# Fitting a nanobody to ketosteroid isomerase

This site on Bradyrhizobium ketosteroid isomerase poses a mixed chemical problem. Its helices present aromatic and aliphatic side chains, while nearby loops and strands offer charges and exposed backbone. A nanobody has to cover the greasy part while finding partners for any polar groups it buries. The structures and outcomes described here are computed predictions, plausible but untested by experiment.

Target sequence: MAPLPLANTEIVQFFRAWLDTFSGYVREVDYASARPLFHPDVLAFGTHNDVIPGLDQWVSSQWNNVWPKTTDFRFVFDQVTILASPDGTMATVVAPWTSTGYHPDGSSFPRPGRATMVFSKNRDGWLCVHSHMSLNRGVPQASHANRPVKAW

Starting nanobody: EVQLLESGGGEVQPGGSLRLSCAASGFTISDYQMSWYRQAPGKQREWVSTIFNSRVTLYAESVKGRFTISRDNAKNTLYLQMSSLRAEDTAVYYCATDGPDGSSTSGGGSDKYWGQGTLVTVKP

Backbone model:
Amino acid sequence: MAPLPLANTEIVQFFRAWLDTFSGYVREVDYASARPLFHPDVLAFGTHNDVIPGLDQWVSSQWNNVWPKTTDFRFVFDQVTILASPDGTMATVVAPWTSTGYHPDGSSFPRPGRATMVFSKNRDGWLCVHSHMSLNRGVPQASHANRPVKAW
Amino acid sequence: EVQLLESGGGEVQPGGSLRLSCAASGFTISDYQMSWYRQAPGKQREWVSTIFNSRVTLYAESVKGRFTISRDNAKNTLYLQMSSLRAEDTAVYYCATDGPDGSSTSGGGSDKYWGQGTLVTVKP
């Protein structure tokens, strides 16, 4: 049985930095800074959506319904696994994450989830081409914070 | 022909600063992700920093807050500003990119085009 195609140290270091940077943009509600991390035709699943084709639609229909309404988005780095194709041109990040959700009365609740993110490396460098986000079992879908969007 | 040429290495005291340059020819650096790597004697090469064509930057944890990657599009030159240097930063530093040919040839996290490297020595 061949072992899992674990990414080498350089790819792991790169994607841990990618995840940390992306999570910062989520916490700041900074869509403009996050957009270049993704292919413009990225395919996405949100926490409660069908396939969302394209970055613009994903921002308007998912990011804008989640990022301003939650806080403290962070990946659980000691549980992150990064797989890579043998030629190093595709990578998959398997990453649990945490955040804070809010009830309508303003009380908070833990809002953990997990991500599968797929990256392609070509002449434009590494870009995320697919993101699948899901909440852990039993976590409420809705969250009711109201933070301003820093940049679109 | 794609070429990358690093310069700016040298000896420096702990806590000191250096700026590395990577002059590129044969392609426009602002169209591609550009990276710095380093390799200390007897160690595996490690990734240091990447700048996206959008100017988004990423840093390895070991250098975050001390190193700044940048580029000058008019000069087609990539930079690494290093500050608060430590003995463990001693290494040959390389700039690298997958570059312009559209080929998907990276293996093991390696970029396709590499410079010759420039040596940085932080004195004990």

Numbering is sequential along each chain and follows no antibody scheme.

At the start, the binder's Trp47, Thr50 and Leu58 gather around target Phe14, and its CDR2 reaches target Pro36 and Leu37. CDR1 lies along the target's Arg123 to Trp126. In CDR3, Asp98 and Asp111 form salt bridges with target Lys121, while framework Arg45 and Lys64 pair with target Glu10 and Asp20, respectively.

## Trial 1: F52Y and V56T

Predicted binding under F52Y and V56T is greatly improved over the start. Binder Phe52 rests on target Leu37; tyrosine keeps that contact, reaches target Leu127 and hydrogen-bonds to the backbone of target Trp126. Binder Val56 packs against target Pro36, whereas threonine only grazes that area. The tyrosine's added hydroxyl is a tempting explanation, but neither swap is tested alone. Both carry forward.

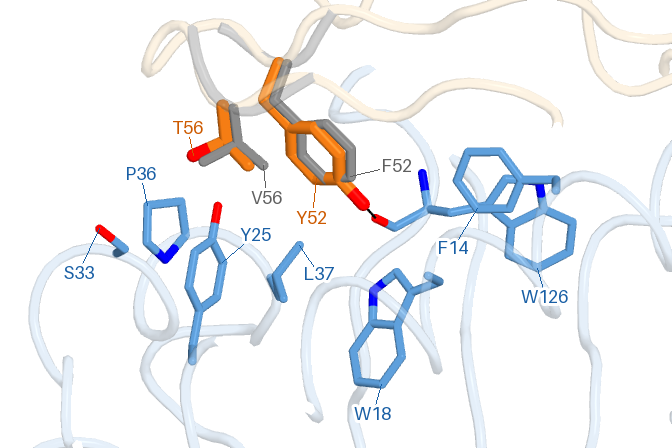
F52Y and V56T, with old side chains in gray, new ones in orange, and target residues including Pro36, Leu37 and Trp126 in blue. Each close-up shows one of several predicted models, with close polar atoms joined by dashes; the discussion ignores those that don't recur across predictions.

## Trial 2: T56M and S110W

Against the best design so far, the T56M and S110W variant is predicted to bind much more weakly. Both binder positions go from glancing contact to real packing, Met56 against target Leu37 and Trp110 against target Ile11, Ala84 and Gly88. But CDR2 rearranges its contacts: it gains target Asp124 and Trp126, while its Tyr52 leaves target Leu37 and its Ser54 leaves target Pro36. The extra bulk may displace a better fit.

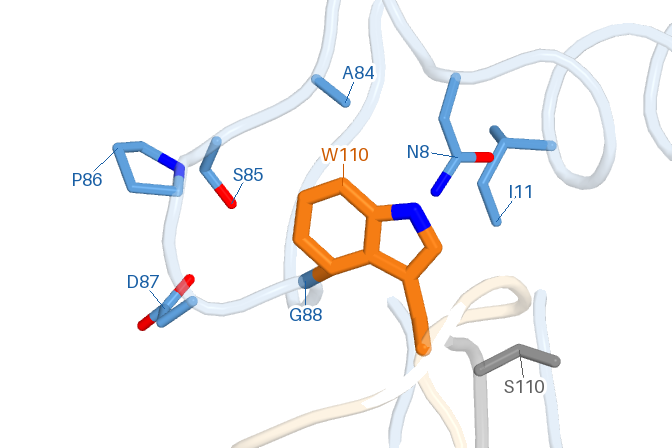
S110W beside target Ile11, Ala84 and Gly88.

## Trial 3: Y52G and G107V

Think of Y52G with G107V as a large downgrade to predicted binding. Glycine removes the binder side chain that meets target Leu37, Trp126 and Leu127, and valine adds bulk where binder Gly107 skims target Asp87. The variant cannot be placed reliably, so blaming the missing ring is an inference.

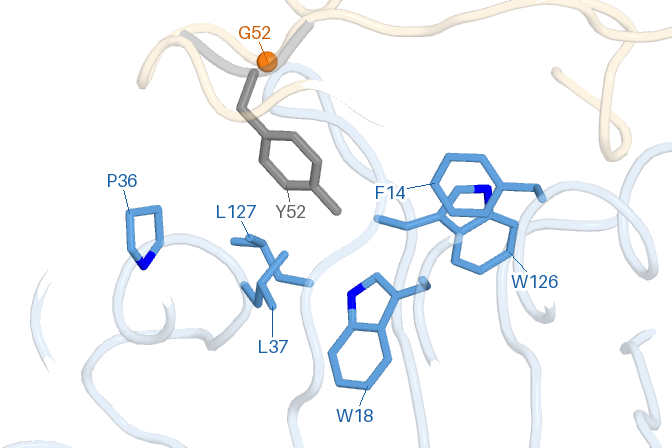
Y52G amid target Leu37, Trp126 and Leu127.

## Trial 4: T56A and D111Y

Modelled binding under T56A and D111Y is impaired. Binder Thr56 brushes target Tyr25, Ser33, Pro36 and Leu37, and alanine keeps only the touch on Pro36. Binder Tyr111 lies against target Lys121 but gives up the aspartate's salt bridge. Packing probably repays that lost charge pairing poorly, though the alanine may also cost something.

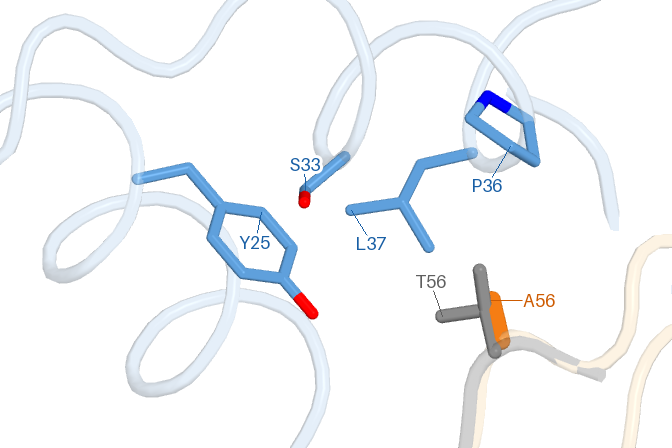
T56A near target Tyr25, Ser33, Pro36 and Leu37.

## Trial 5: T56I and G99S

The T56I and G99S variant is expected to bind far more weakly than the best design so far. Binder Ile56 packs against target Ser33 and Pro36, which threonine only grazes, and binder Ser99 loses glycine's faint contact with target Arg123. Elsewhere, binder Arg45 and Asp111 lose their salt bridges, and binder Trp47 its backbone hydrogen bond to target Gln13. Binder Lys112 also approaches the like-charged target Lys121. A new hydrogen bond from binder Tyr37 to target Glu10 apparently cannot offset such widespread disturbance.

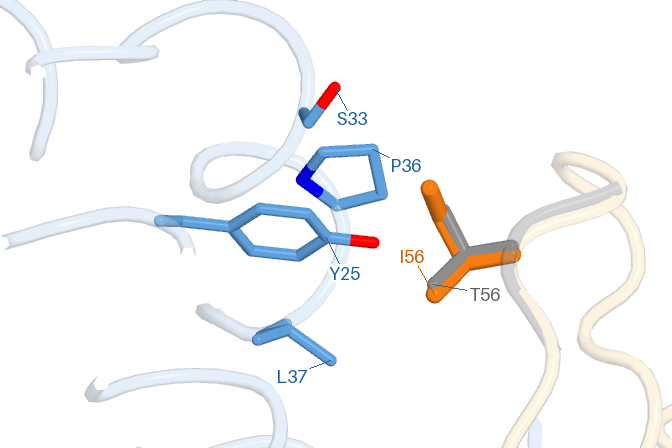
T56I with target Ser33, Pro36 and Leu37.

## Trial 6: Q33V and G109S

Q33V with G109S amounts to a steep downgrade in computed binding. Binder Gln33 hydrogen-bonds to the backbone of target Asp124 and Trp126. Valine still packs against this turn, but its side chain has nothing polar to offer. Binder Ser109 finds target Ile11, where glycine has no stable partner, and binder Leu58 loses target Ala17. The missing amide seems the likeliest cost.

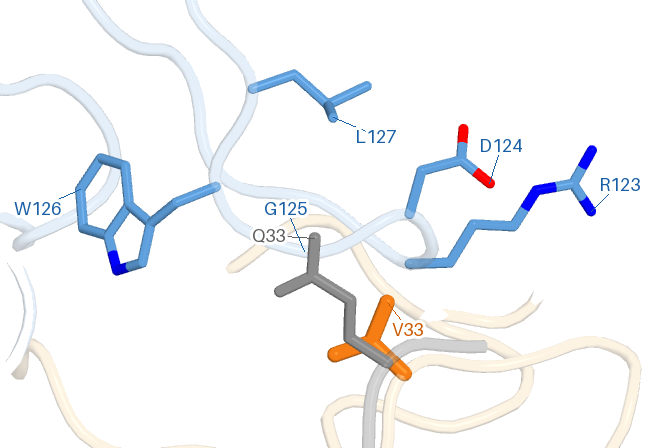
Q33V against the target stretch from Arg123 to Leu127.

## Trial 7: G108S and D111Y

Predicted binding under G108S and D111Y is severely impaired. The backbone of binder Gly108 hydrogen-bonds to target Asn8; serine loses that bond and merely skims target Asp87 and Gly88. Binder Tyr111 again trades the salt bridge to target Lys121 for packing. The drop exceeds that of trial 4, perhaps because glycine allows a loop shape that serine resists.

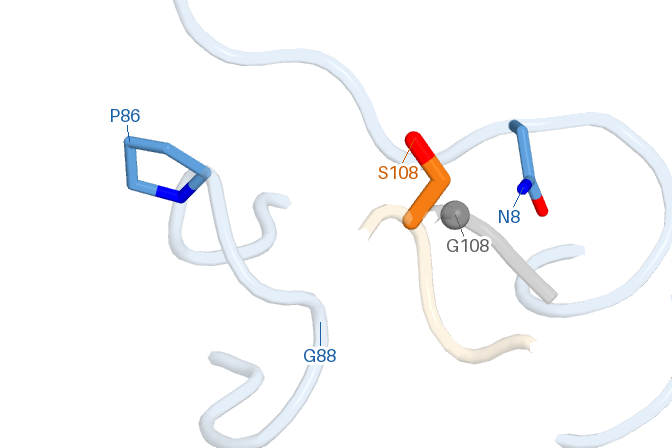
G108S near target Asn8, Pro86 and Gly88.

## Trial 8: Y52L and D98N

Compared with the best design so far, the Y52L and D98N variant is modelled as a much weaker binder. Leucine lacks the reach and hydroxyl that binder Tyr52 brings to the target's Trp126 backbone. Asparagine removes the charge that binder Asp98 pairs with target Lys121. No dependable complex emerges, and this trial cannot apportion the damage.

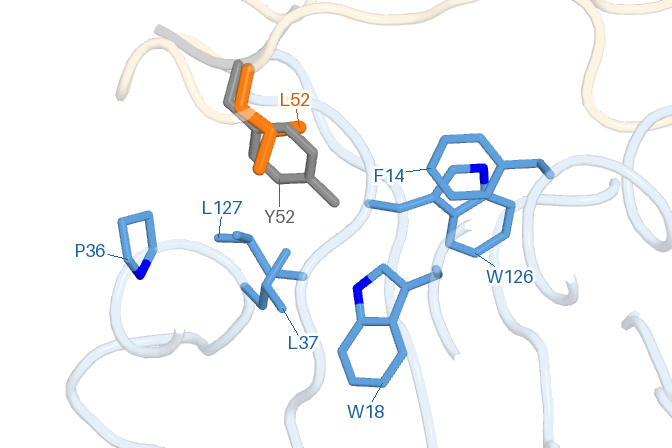
Y52L among target Pro36, Leu37, Trp126 and Leu127.

## Trial 9: L58G and G99S

Read L58G with G99S as a major downgrade to expected binding. Binder Leu58 covers target Phe14, Ala17, Trp18 and Thr21, a largely nonpolar helix face well suited to leucine, while binder Gly99 only brushes target Arg123. The variant's position is uncertain, but glycine would presumably leave that helix face poorly covered.

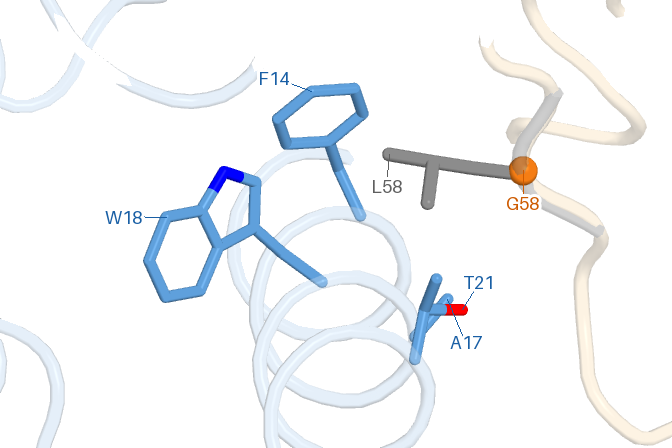
L58G, laid onto the earlier design's pose, with target Phe14, Ala17, Trp18 and Thr21.

## Trial 10: Q33N and G109R

Computed binding under Q33N and G109R is sharply impaired. Asparagine keeps the amide of binder Gln33 but is a carbon shorter, so it may fall short of the backbone at target Asp124 and Trp126. Arginine adds bulk and charge at binder Gly109, which has no lasting target contact. Without a trustworthy pose, either could be responsible.

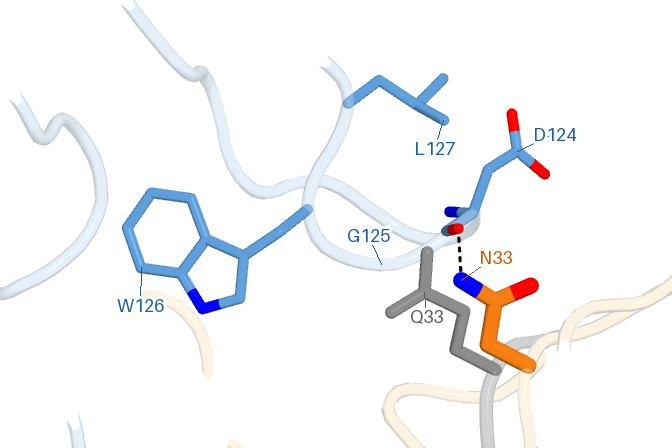
Q33N beside target Asp124, Gly125 and Trp126.

## Trial 11: Y52L and D111Y

The Y52L and D111Y variant is predicted to bind far less tightly than the best design so far. The binder gives up both its ring against target Leu37 and Leu127 and an acid facing target Lys121, and no clear binding mode results. Earlier D111Y variants still dock, which casts suspicion on the leucine.

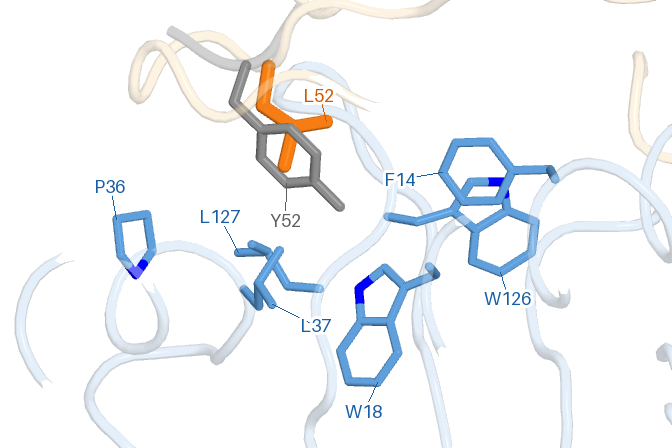
Y52L with target Phe14, Leu37, Trp126 and Leu127.

## Trial 12: L58G and S110Q

Think of L58G with S110Q as a heavy downgrade to modelled binding. Binder Ser110 hardly meets target Lys121, whereas binder Leu58 sits squarely on the helix around target Phe14. As in trial 9, the variant has no reliable placement. The same result with a different companion swap points toward the loss of leucine.

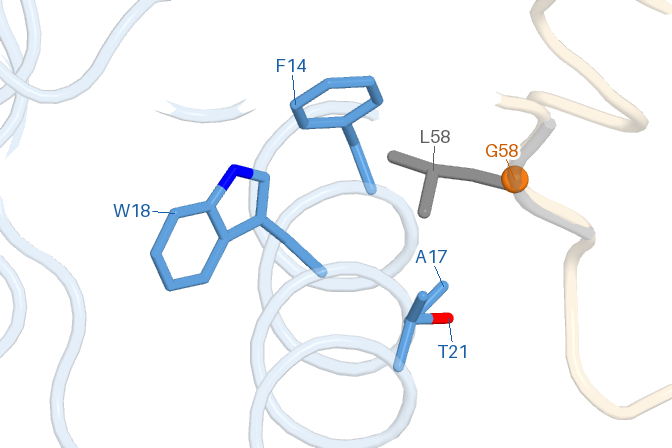
L58G, superposed on the earlier design's pose, facing target Phe14, Ala17, Trp18 and Thr21.

## Trial 13: Y32F and S54D

Expected binding under Y32F and S54D is greatly impaired. Binder Tyr32 lies against target Arg123, and phenylalanine drops only its hydroxyl. Binder Ser54 lies against target Pro36, where an aspartate might lose water with no countercharge in return. That is conjecture, since the complex is too uncertain for contacts to explain the result.

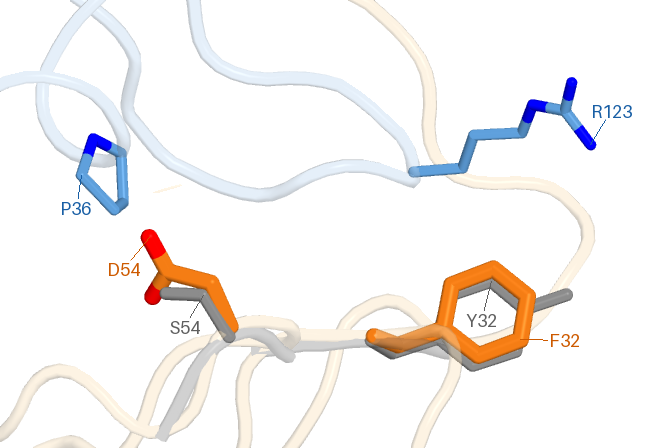
S54D and Y32F, laid onto the earlier design's pose, with target Pro36 and Arg123.

## Trial 14: D98T and D111Y

Next to the best design so far, the D98T and D111Y variant is computed to bind much more weakly. Both binder aspartates pair with target Lys121, and both replacements are neutral. No convincing pose appears, plausibly because the lysine is left without its acidic partners.

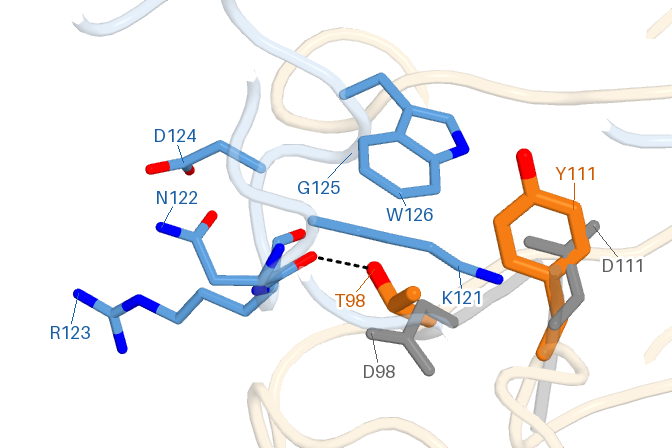
D98T and D111Y near target Lys121, Asn122 and Arg123.

## Trial 15: D98N and S106P

Think of D98N with S106P as an upgrade to predicted binding. Binder Asn98 gives up the salt bridge but packs against target Lys121 and Asn122 and hydrogen-bonds to the latter's backbone. An amide can donate a hydrogen bond where a carboxylate cannot, and binder Asp111 still supplies the countercharge. Binder Pro106, like serine, only grazes target Asp87, though it may stiffen CDR3. Either swap could account for the gain, and both carry forward.

Meanwhile, binder Gln33 gains packing against target Trp126, and binder Tyr52 picks up target Pro36 while losing its hydrogen bond to Trp126. That bond therefore looks dispensable, and Y52L becomes the likelier culprit in trial 8.

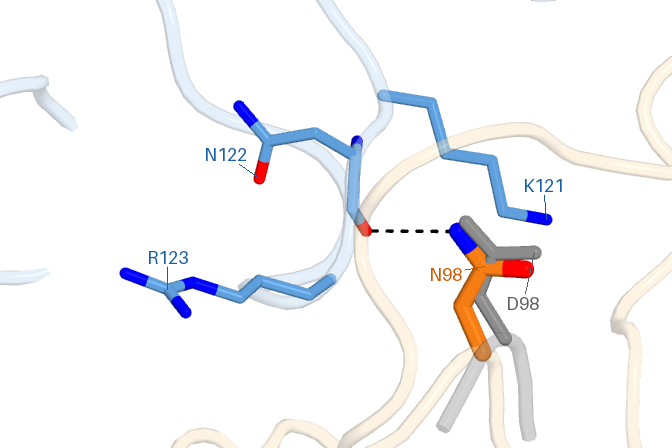
D98N beside target Lys121, Asn122 and Arg123.

## Trial 16: Y52H and D101S

Under Y52H and D101S, predicted binding is severely impaired relative to the updated best design. Binder Tyr52 now rests on target Pro36 and Leu37, a nonpolar surface that a smaller, more polar histidine may suit poorly. Binder Asp101 has no consistent target contact, though it could shape CDR3. The variant cannot be placed well enough to settle the matter.

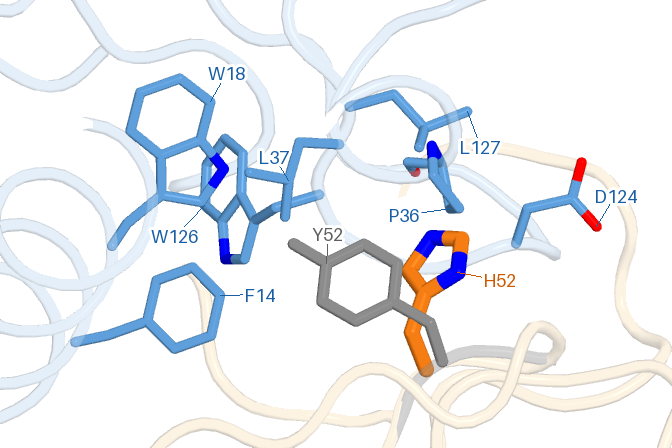
Y52H among target Pro36, Leu37 and Trp126.

## The design with F52Y, V56T, D98N and S106P

The best design overall carries F52Y, V56T, D98N and S106P. Its predicted binding is far better than the start's, and its interface is modelled with confidence.

Final sequence: EVQLLESGGGEVQPGGSLRLSCAASGFTISDYQMSWYRQAPGKQREWVSTIYNSRTTLYAESVKGRFTISRDNAKNTLYLQMSSLRAEDTAVYYCATNGPDGSSTPGGGSDKYWGQGTLVTVKP

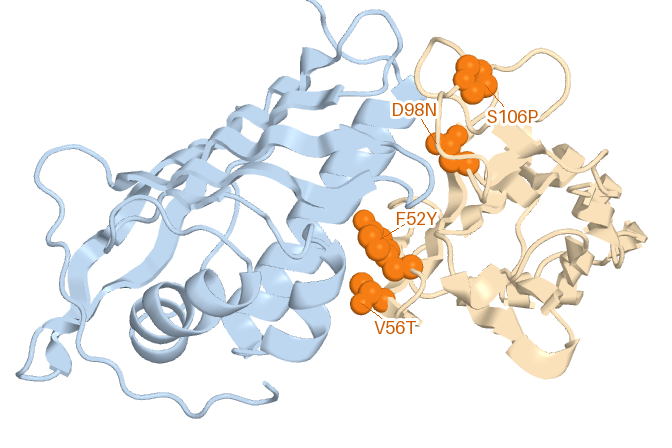
The whole final complex, with the target in pale blue, the binder in pale orange and the changed side chains as orange spheres.

## What this target wants

The predictions favor nonpolar cover for the target's helices, with binder Trp47, Thr50 and Leu58 around target Phe14, and binder Tyr52 on target Pro36 and Leu37. At binder position 56 they favor threonine, which in the final model packs on the same patch and hydrogen-bonds to the backbone of target Ser33. Variants carrying alanine, isoleucine or methionine there all fare worse.

Along the target's loops, they favor amides of suitable length, binder Gln33 and Asn98, to meet exposed backbone. They also favor keeping binder Gly108 and Gly109, whose backbones end up bonding to target Asn8 and to target Asp87 and Lys121, respectively. Target Lys121 appears to want an acid at binder position 111, and binder Arg45 and Lys64 retain their salt bridges to target Glu10 and Asp20.

Because the swaps all come in pairs, each preference is an inference. Within that limit, the predictions argue against shrinking binder residues 33, 52 or 58, neutralizing binder Asp111, or adding bulk at the edge of the site simply to make more contact.